The target is an XRE family transcriptional regulator from Hyphomicrobiales, possibly a single domain of the protein. The binder is a nanobody (VHH), numbered sequentially along its chain rather than by an antibody scheme.

Target sequence: MHIAYALRRENEMKPEDFTAWRERMGFNRVQAAEALGLSRNMPQRYEDGAAEIPLYIALACAALIRGIAPWPK

Starting design: QVQLVESGGGVVQAGGSLRLSCAASGSTSGATAMAWYRQAPGNVRRLVAAINVKNGKTNYEDSVRGRFTISRDNAENTVSLQMNSLKPEDTAIYYCNVLIIKKGKRSVAFSWGQGTQVTVSS

Structure prediction before any mutation:
């Protein structure tokens, strides 16, 4: 295991972090999927731990909770 | 496409109350949530309170929970923020926004109001 890879894994967005973000935004799972451009079942898979949450999803969540529109806006 | 106009800001002593209003006009097709954000000097704009357009569920930043109430009047297309027990730390420019998501793909946008100043003096 590479040290850089291990550090990225330790800082990954966890299932409970996804739930907290979604609830803070006031979203149900369908709305979260639509906001993130995901298929309808992906929020549940993230929240159940059935799929790892990619870094780009974590970054998108951070942008959305700050009210930041998609680049290049 | 959506225009938002905030009102109700002002100067108030600590412990006081203010009620902010935000009137939305234009097309709200795809509106998912309406929210209040605030920005204190030198800080990033942060989410204060949000309300789900479909089911009315509300959520609050921890520091305002129990003191602030977000509400929506569907008939007048207005969202309000009742702010009680105000503290100097609540001093900020308050912005109303609406989050618009079009079903399908790749249409996520925020519409913002101009902001209204709230100043809480001790």
């Amino acid at each position: 295991m590479h040290i850089a890879y291990a550090l990225r894994r330790e800082n990954e967005m966890k299932p409970e972090d996804f739930t907290a973000w979604r609830e803070r935004m006031g979203f149900n799972r369908v709305q979260a999927a639509e906001a993130l451009g995901l298929s309808r079942n992906m929020p549940q898979r993230y929240e159940d731990g059935a799929a790892e949450i990619p870094l780009y999803i974590a970054l998108a969540c951070a942008a959305l909770i700050r009210g930041i529109a998609p680049w290049p806006k | 496409q959506v225009q938002l106009v905030e009102s109700g800001g002002g100067v108030v002593q600590a412990g006081g109350s203010l009620r902010l209003s935000c009137a939305a006009s234009g097309s709200t097709s795809g509106a998912t949530a309406m929210a209040w954000y605030r920005q204190a000097p030198g800080n990033v704009r942060r989410l204060v309170a949000a309300i789900n357009v479909k089911n009315g569920k509300t959520n609050y930043e921890d520091s305002v929970r129990g003191r602030f109430t977000i509400s929506r009047d569907n008939a007048e297309n207005t969202v309000s923020l009742q702010m009680n027990s105000l503290k100097p730390e609540d001093t900020a420019i308050y912005y109303c926004n609406v989050l618009i998501i079009k079903k399908g793909k790749r249409s996520v946008a925020f519409s913002w109001g101009q902001g209204t100043q709230v100043t809480v003096s001790s």

The starting design sits against three stretches of the target. Its CDR1 and CDR2 meet the helix and loop running from target E23 to Q31. Its CDR3 covers target F27, the helical residues E34 and A35, and the helix end and loop from L64 to I68. The framework contributes too: binder Y37 hydrogen-bonds to the backbone of target I65, and the backbone of binder L47 bonds to target R24.

Every structure and every change in binding described here is a computational prediction, unconfirmed by measurement. All mutations are in the binder, and each variant is made from and compared with the running best.

## Variant 1

The mutations are A33G, N52D, N59D and V108T. Originally, A33 grazes target M25, N52 hydrogen-bonds to target Q31 and the G26 backbone, N59 bonds to the backbone of target E23, and V108 rests on target A35.

Predicted binding is greatly reduced, and the variant has no reliable placement on the target. Aspartate lacks asparagine's side-chain hydrogen-bond donor, and D59 would put a negative charge beside target E23. Either could matter, but neither is tested alone.

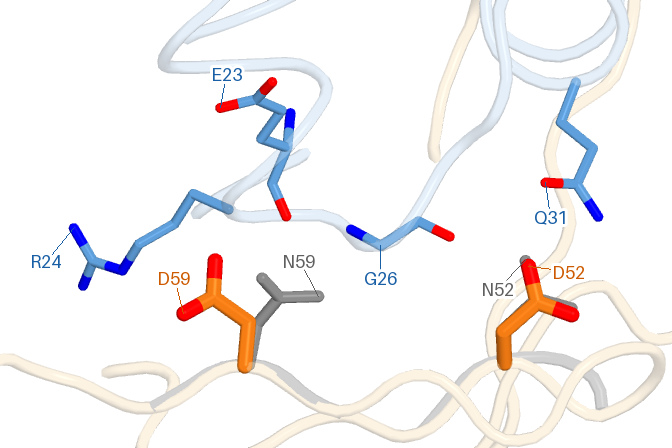
N59D and N52D, laid onto the earlier pose near target E23, R24, G26 and Q31, with old side chains gray, new ones orange and target residues blue. These views use one predicted model apiece and draw its polar contacts as dashes; the text follows the consensus of the predictions, so the two can differ.

## Variant 2

I101F and F110W enlarge two CDR3 side chains. I101 lies against target E34 and A35, and F110 against target L64, G67 and I68.

This pair reduces predicted binding and leaves the pose uncertain. Both sites stay hydrophobic, which suggests that shape matters as well.

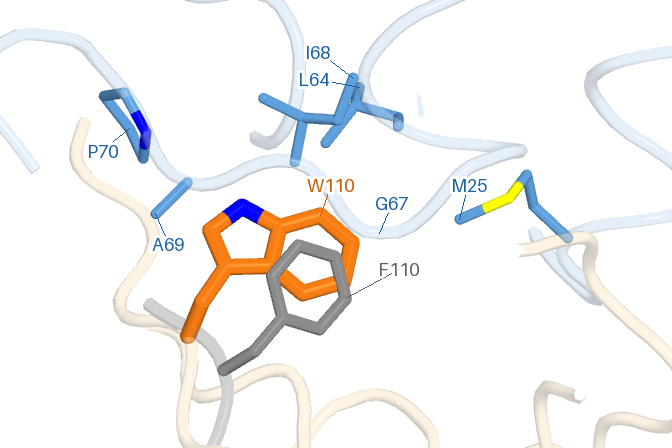
F110W beside target L64, G67, I68 and A69.

## Variant 3

N59L, L99M, I101Y and F110L come together. They alter the hydrogen-bonding partner of target E23 and the side chains covering target F27, E34 and A35, and the L64 to I68 patch, respectively.

Predicted binding is sharply reduced, with no dependable model of the complex. Leucine cannot supply N59's side-chain hydrogen bond, and three packing contacts change shape at once, so the cause may be shared.

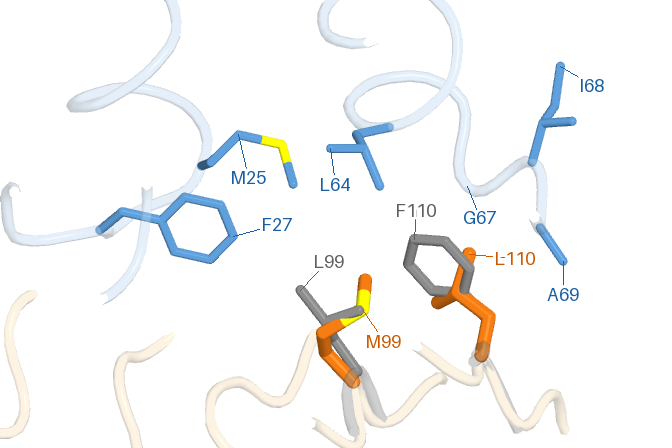
F110L and L99M, laid onto the earlier pose near target F27, L64, G67 and I68.

## Variant 4

T32N changes a residue touching target F27 and Q31, while F110N replaces the ring against target L64, G67 and I68.

The result is greatly reduced predicted binding and no settled pose. A small polar amide is probably a poor substitute for phenylalanine on this nonpolar patch, though T32N may contribute.

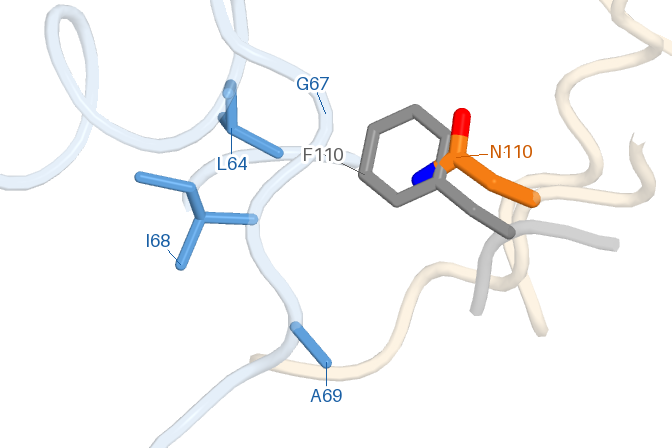
F110N near target L64, G67, I68 and A69.

## Variant 5

This variant carries N52D, L99A, V108G and F110G. N52 bonds to target G26 and Q31, and the three CDR3 residues cover target F27, A35 and the L64 patch.

Predicted binding is reduced by a wide margin, and the binder cannot be placed with confidence. Much of CDR3's hydrophobic surface is gone, and two new glycines may also loosen the loop.

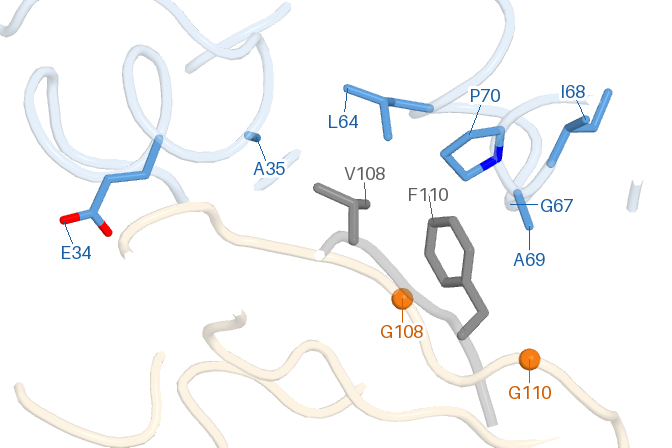
F110G and V108G, laid onto the earlier pose near target A35, L64, G67 and I68.

## Variant 6

K103R keeps a positive charge on a residue touching target E34. F110N again removes the ring from the L64 patch.

Predicted binding is heavily reduced and the pose unresolved. As K103R is conservative and variant 4 shares F110N, the missing ring is the likelier cause.

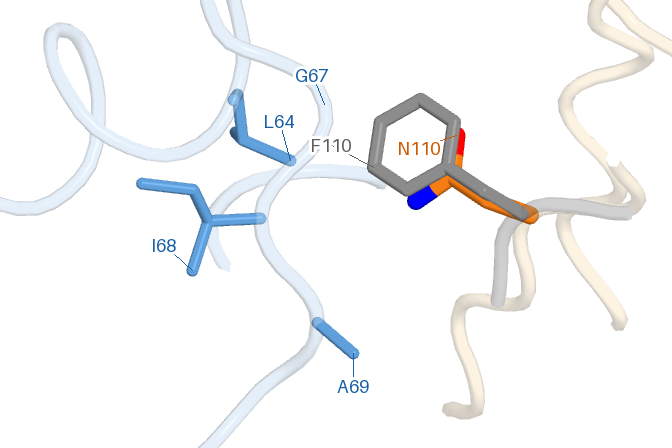
F110N facing target L64 and the G67 to A69 loop.

## Variant 7

A33I, N52D, L99V and K103G are combined. In the running best, A33 brushes target M25, N52 bonds to target G26 and Q31, L99 meets target F27, and K103 meets target E34.

Predicted binding is reduced, without a trustworthy pose. A lost donor at 52 and shorter side chains at 99 and 103 are all possible causes, and the effect of A33I cannot be separated from them.

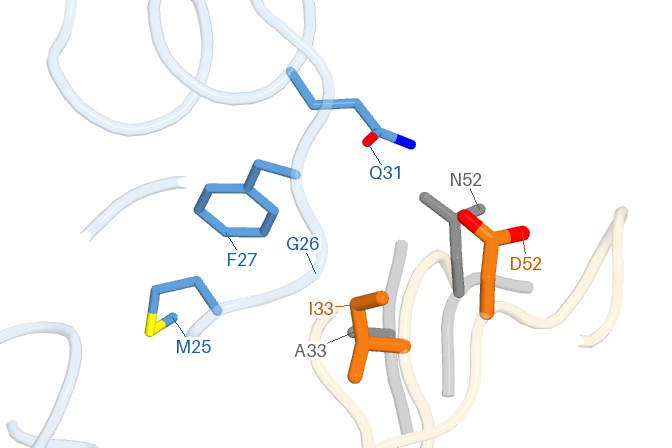
N52D and A33I near target M25, G26, F27 and Q31.

## Variant 8

The mutations are N59K, L99V, V108S and F110L, at positions touching target E23, F27, A35 and the L64 patch, respectively.

Again predicted binding is greatly reduced, and no clear pose emerges. Lysine might seem to suit target E23, but N59's hydrogen bond is to that residue's backbone. Any benefit from charge may also be masked by three smaller CDR3 side chains.

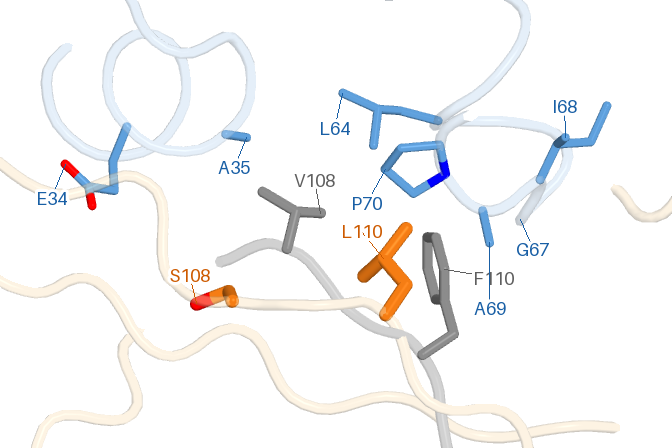
F110L and V108S near target A35, L64, G67 and I68.

## Variant 9

K54E and T58A change two CDR2 residues, neither in steady contact with the target.

Predicted binding is improved, and this variant becomes the running best with both mutations. E54 lightly touches target N28 and Q31, while A58 makes no lasting contact. The charge reversal may suit that polar edge, but such faint contacts do not explain the gain.

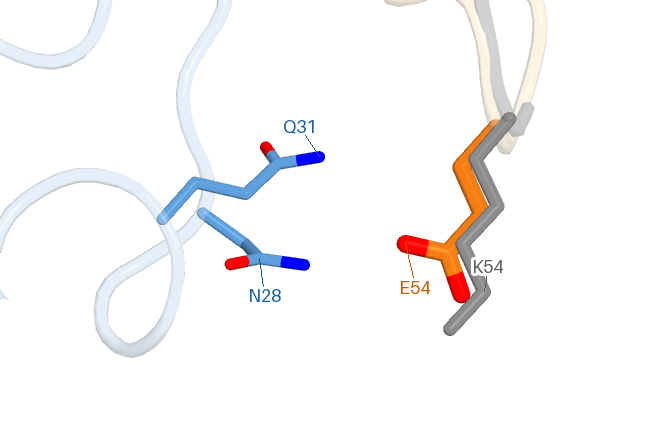
K54E beside target N28 and Q31.

## Variant 10

K103Q neutralizes a lysine that now only grazes target E34. F110M replaces the ring touching target L64, G67 and I68.

The pair reduces predicted binding. Q103 still grazes target E34, but M110 keeps only target G67. The framework contacts also shift: binder Y37 moves its backbone hydrogen bond from target I65 to L64, binder V44 meets target R66, and binder R45 bonds to the backbone of target G67. These additions apparently do not make up for the lost coverage at 110.

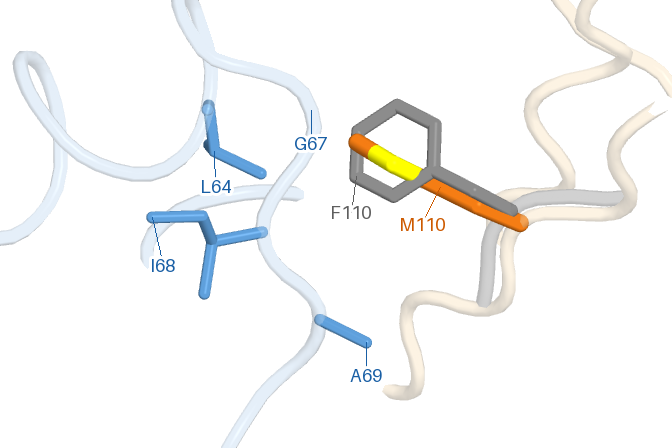
F110M near target L64, G67, I68 and A69.

## Variant 11

T32K lengthens a residue against target F27 and Q31. N52D charges the neighboring partner of target G26 and Q31.

Predicted binding is strongly reduced, with no credible placement. Both new charges would land in the same small region, where lysine may be too long and aspartate cannot donate a hydrogen bond.

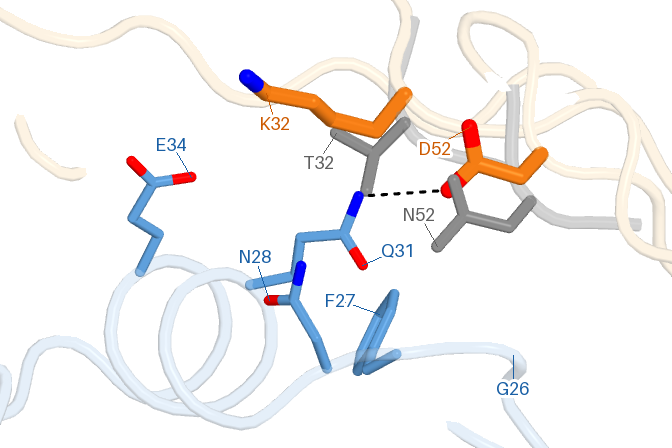
N52D and T32K near target G26, F27, N28 and Q31.

## Variant 12

A33I enlarges the alanine that skims target M25. K102N changes a CDR3 residue with no steady contact.

Here predicted binding is improved, and both mutations pass into the running best. I33 lies against target G26 and F27, N102 stays clear of the target, and binder K103 gains a salt bridge to target E34. Isoleucine plausibly fills space that alanine leaves empty, although K102N could help by adjusting the loop. The loss in variant 7 therefore probably comes from its other mutations.

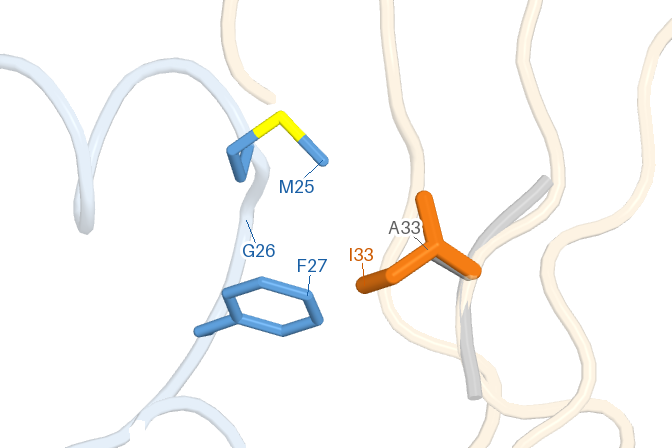
A33I beside target M25, G26 and F27.

## Variant 13

N52Q lengthens the amide bonded to target G26 and Q31. I101S shrinks the side chain against target E34 and A35.

Predicted binding is much reduced, and the pose becomes unreliable. Glutamine keeps the amide but may overshoot its partners, while serine gives up nonpolar contact with the helix.

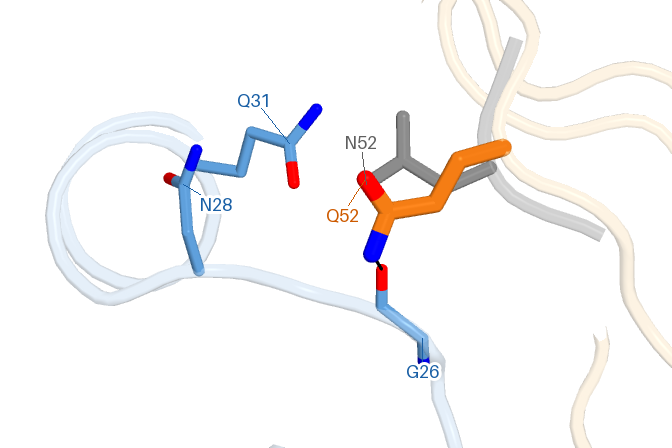
N52Q near target G26, N28 and Q31.

## Variant 14

The mutations are R106P and F110K. In the running best, R106 touches target G37 and hydrogen-bonds to its backbone, and F110 spans target L64, G67, I68 and A69.

These changes greatly reduce predicted binding and leave no convincing pose. Proline has no donor to offer and constrains the loop, while lysine would bring a charge to a nonpolar patch.

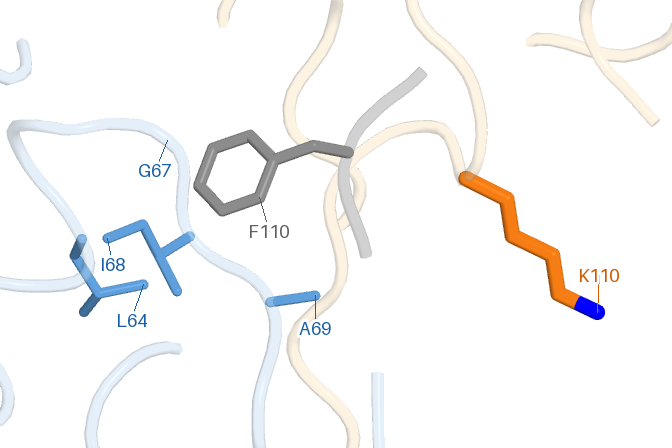
F110K, laid onto the earlier pose near target L64, G67, I68 and A69.

## Variant 15

I33V and I101V each remove one carbon. I33 touches target G26 and F27, and I101 touches target E34 and A35.

Predicted binding is reduced. V33 keeps target F27 but no longer reaches G26, whereas V101 retains both partners. That points toward the reach of I33, though looser packing at 101 remains possible.

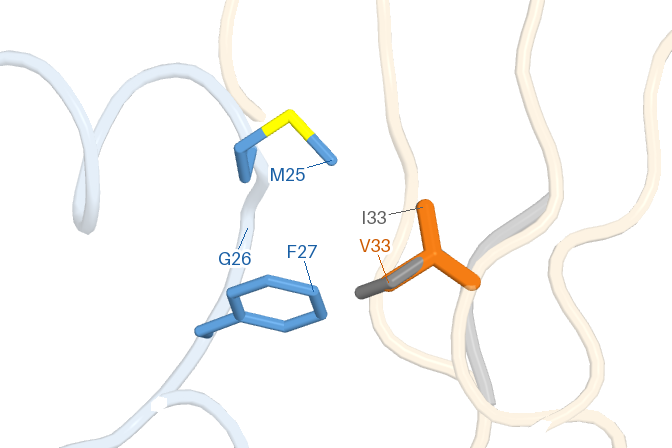
I33V beside target M25, G26 and F27.

## Variant 16

I33F puts a ring where isoleucine meets target G26 and F27. F110M takes one away from target L64, G67, I68 and A69.

The outcome is reduced predicted binding. F33 adds target Q31 to its contacts, but binder T32 loses that residue and binder N52 loses its bond to target G26, suggesting crowding. M110 keeps only target G67 and I68. As in variant 10, binder Y37 switches its bond from target I65 to L64 and binder V44 meets target R66, so this shift probably follows F110M.

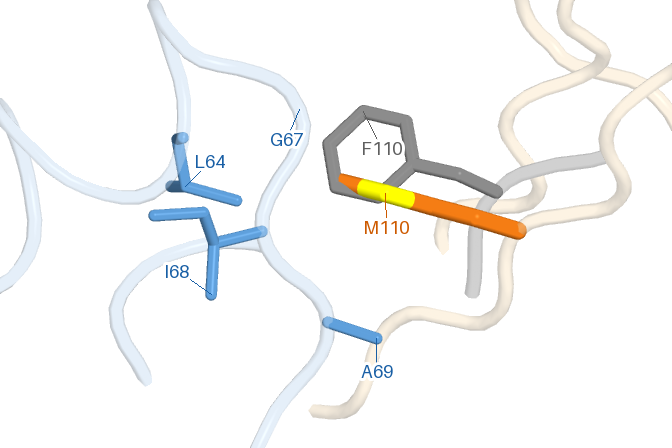
F110M facing target L64 and the G67 to A69 loop.

## Variant 17

G30S, N55S, S107D and A109S span all three CDRs. None of the original residues holds a steady target contact.

Predicted binding is improved, and the running best takes on all four. D107 just reaches target P70, the three serines make no lasting contact, and binder I101 now also meets target Q31. The loops may settle more favorably, but the contacts single out no one mutation.

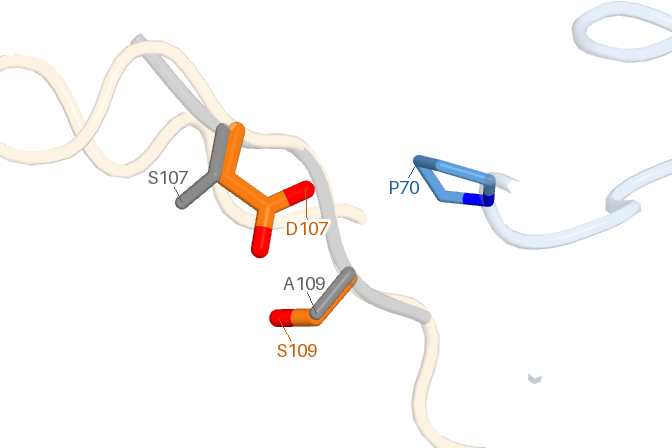
S107D and A109S near target P70.

## Variant 18

N52F and N59G remove the two asparagines bonded to target G26 and Q31 and to target E23, respectively.

Predicted binding is greatly reduced, with no secure pose. Neither replacement can form side-chain hydrogen bonds, and the ring at 52 may also be too bulky.

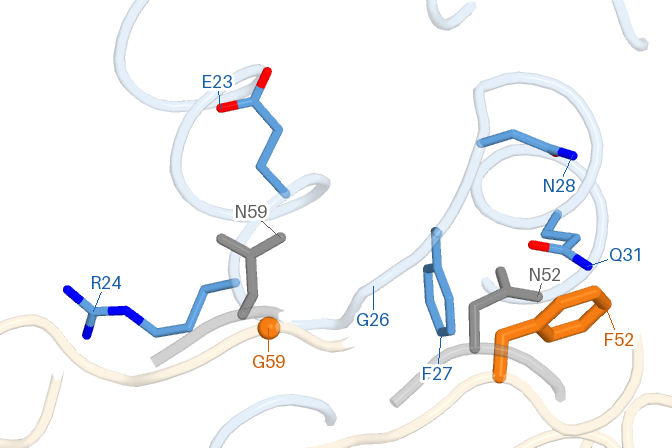
N52F and N59G near target E23, R24, G26 and Q31.

## The overall best

Variant 17 is the best design, with greatly improved predicted binding over the start and a confidently modelled interface. It carries G30S, A33I, K54E, N55S, T58A, K102N, S107D and A109S.

Final design: QVQLVESGGGVVQAGGSLRLSCAASGSTSSATIMAWYRQAPGNVRRLVAAINVESGKANYEDSVRGRFTISRDNAENTVSLQMNSLKPEDTAIYYCNVLIINKGKRDVSFSWGQGTQVTVSS

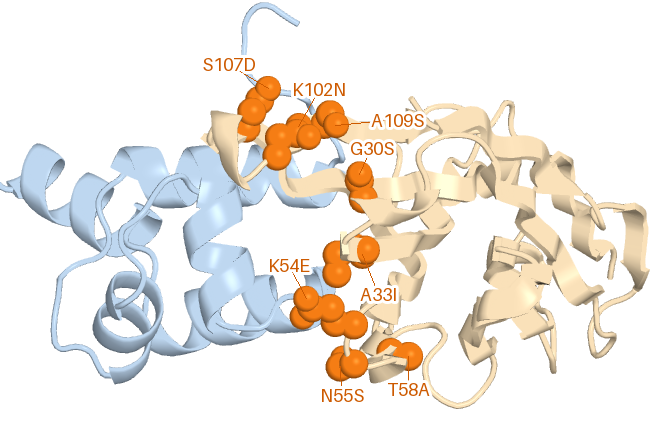
The final complex, with the target pale blue, the binder pale orange and side chains that differ from the start as orange spheres.

## What this target wants

The predictions favor a hydrophobic CDR3 with its original shapes: L99 on target F27, I101 on target Q31, E34 and A35, V108 on target A35 and L64, and F110 across target L64 and G67 to A69. At binder position 33 they favor isoleucine against target G26 and F27, with a small T32 beside it.

For polar contacts, they favor short, neutral amides: N52 for target Q31 and the G26 backbone, and N59 for the target E23 backbone. Binder K103 stays near target E34, and binder R106 bonds to the target G37 backbone. Framework residues Y37, L47 and W112 complete the interface at target I65, R24 and G67.

The changes to avoid are replacing F110, N52 or N59, and resizing the hydrophobic CDR3 contacts. Every variant that does so has reduced predicted binding, although each carries more than one mutation, so no single preference is isolated. The predicted gains all come from positions with little or no initial target contact, changed while the established contact residues stay in place.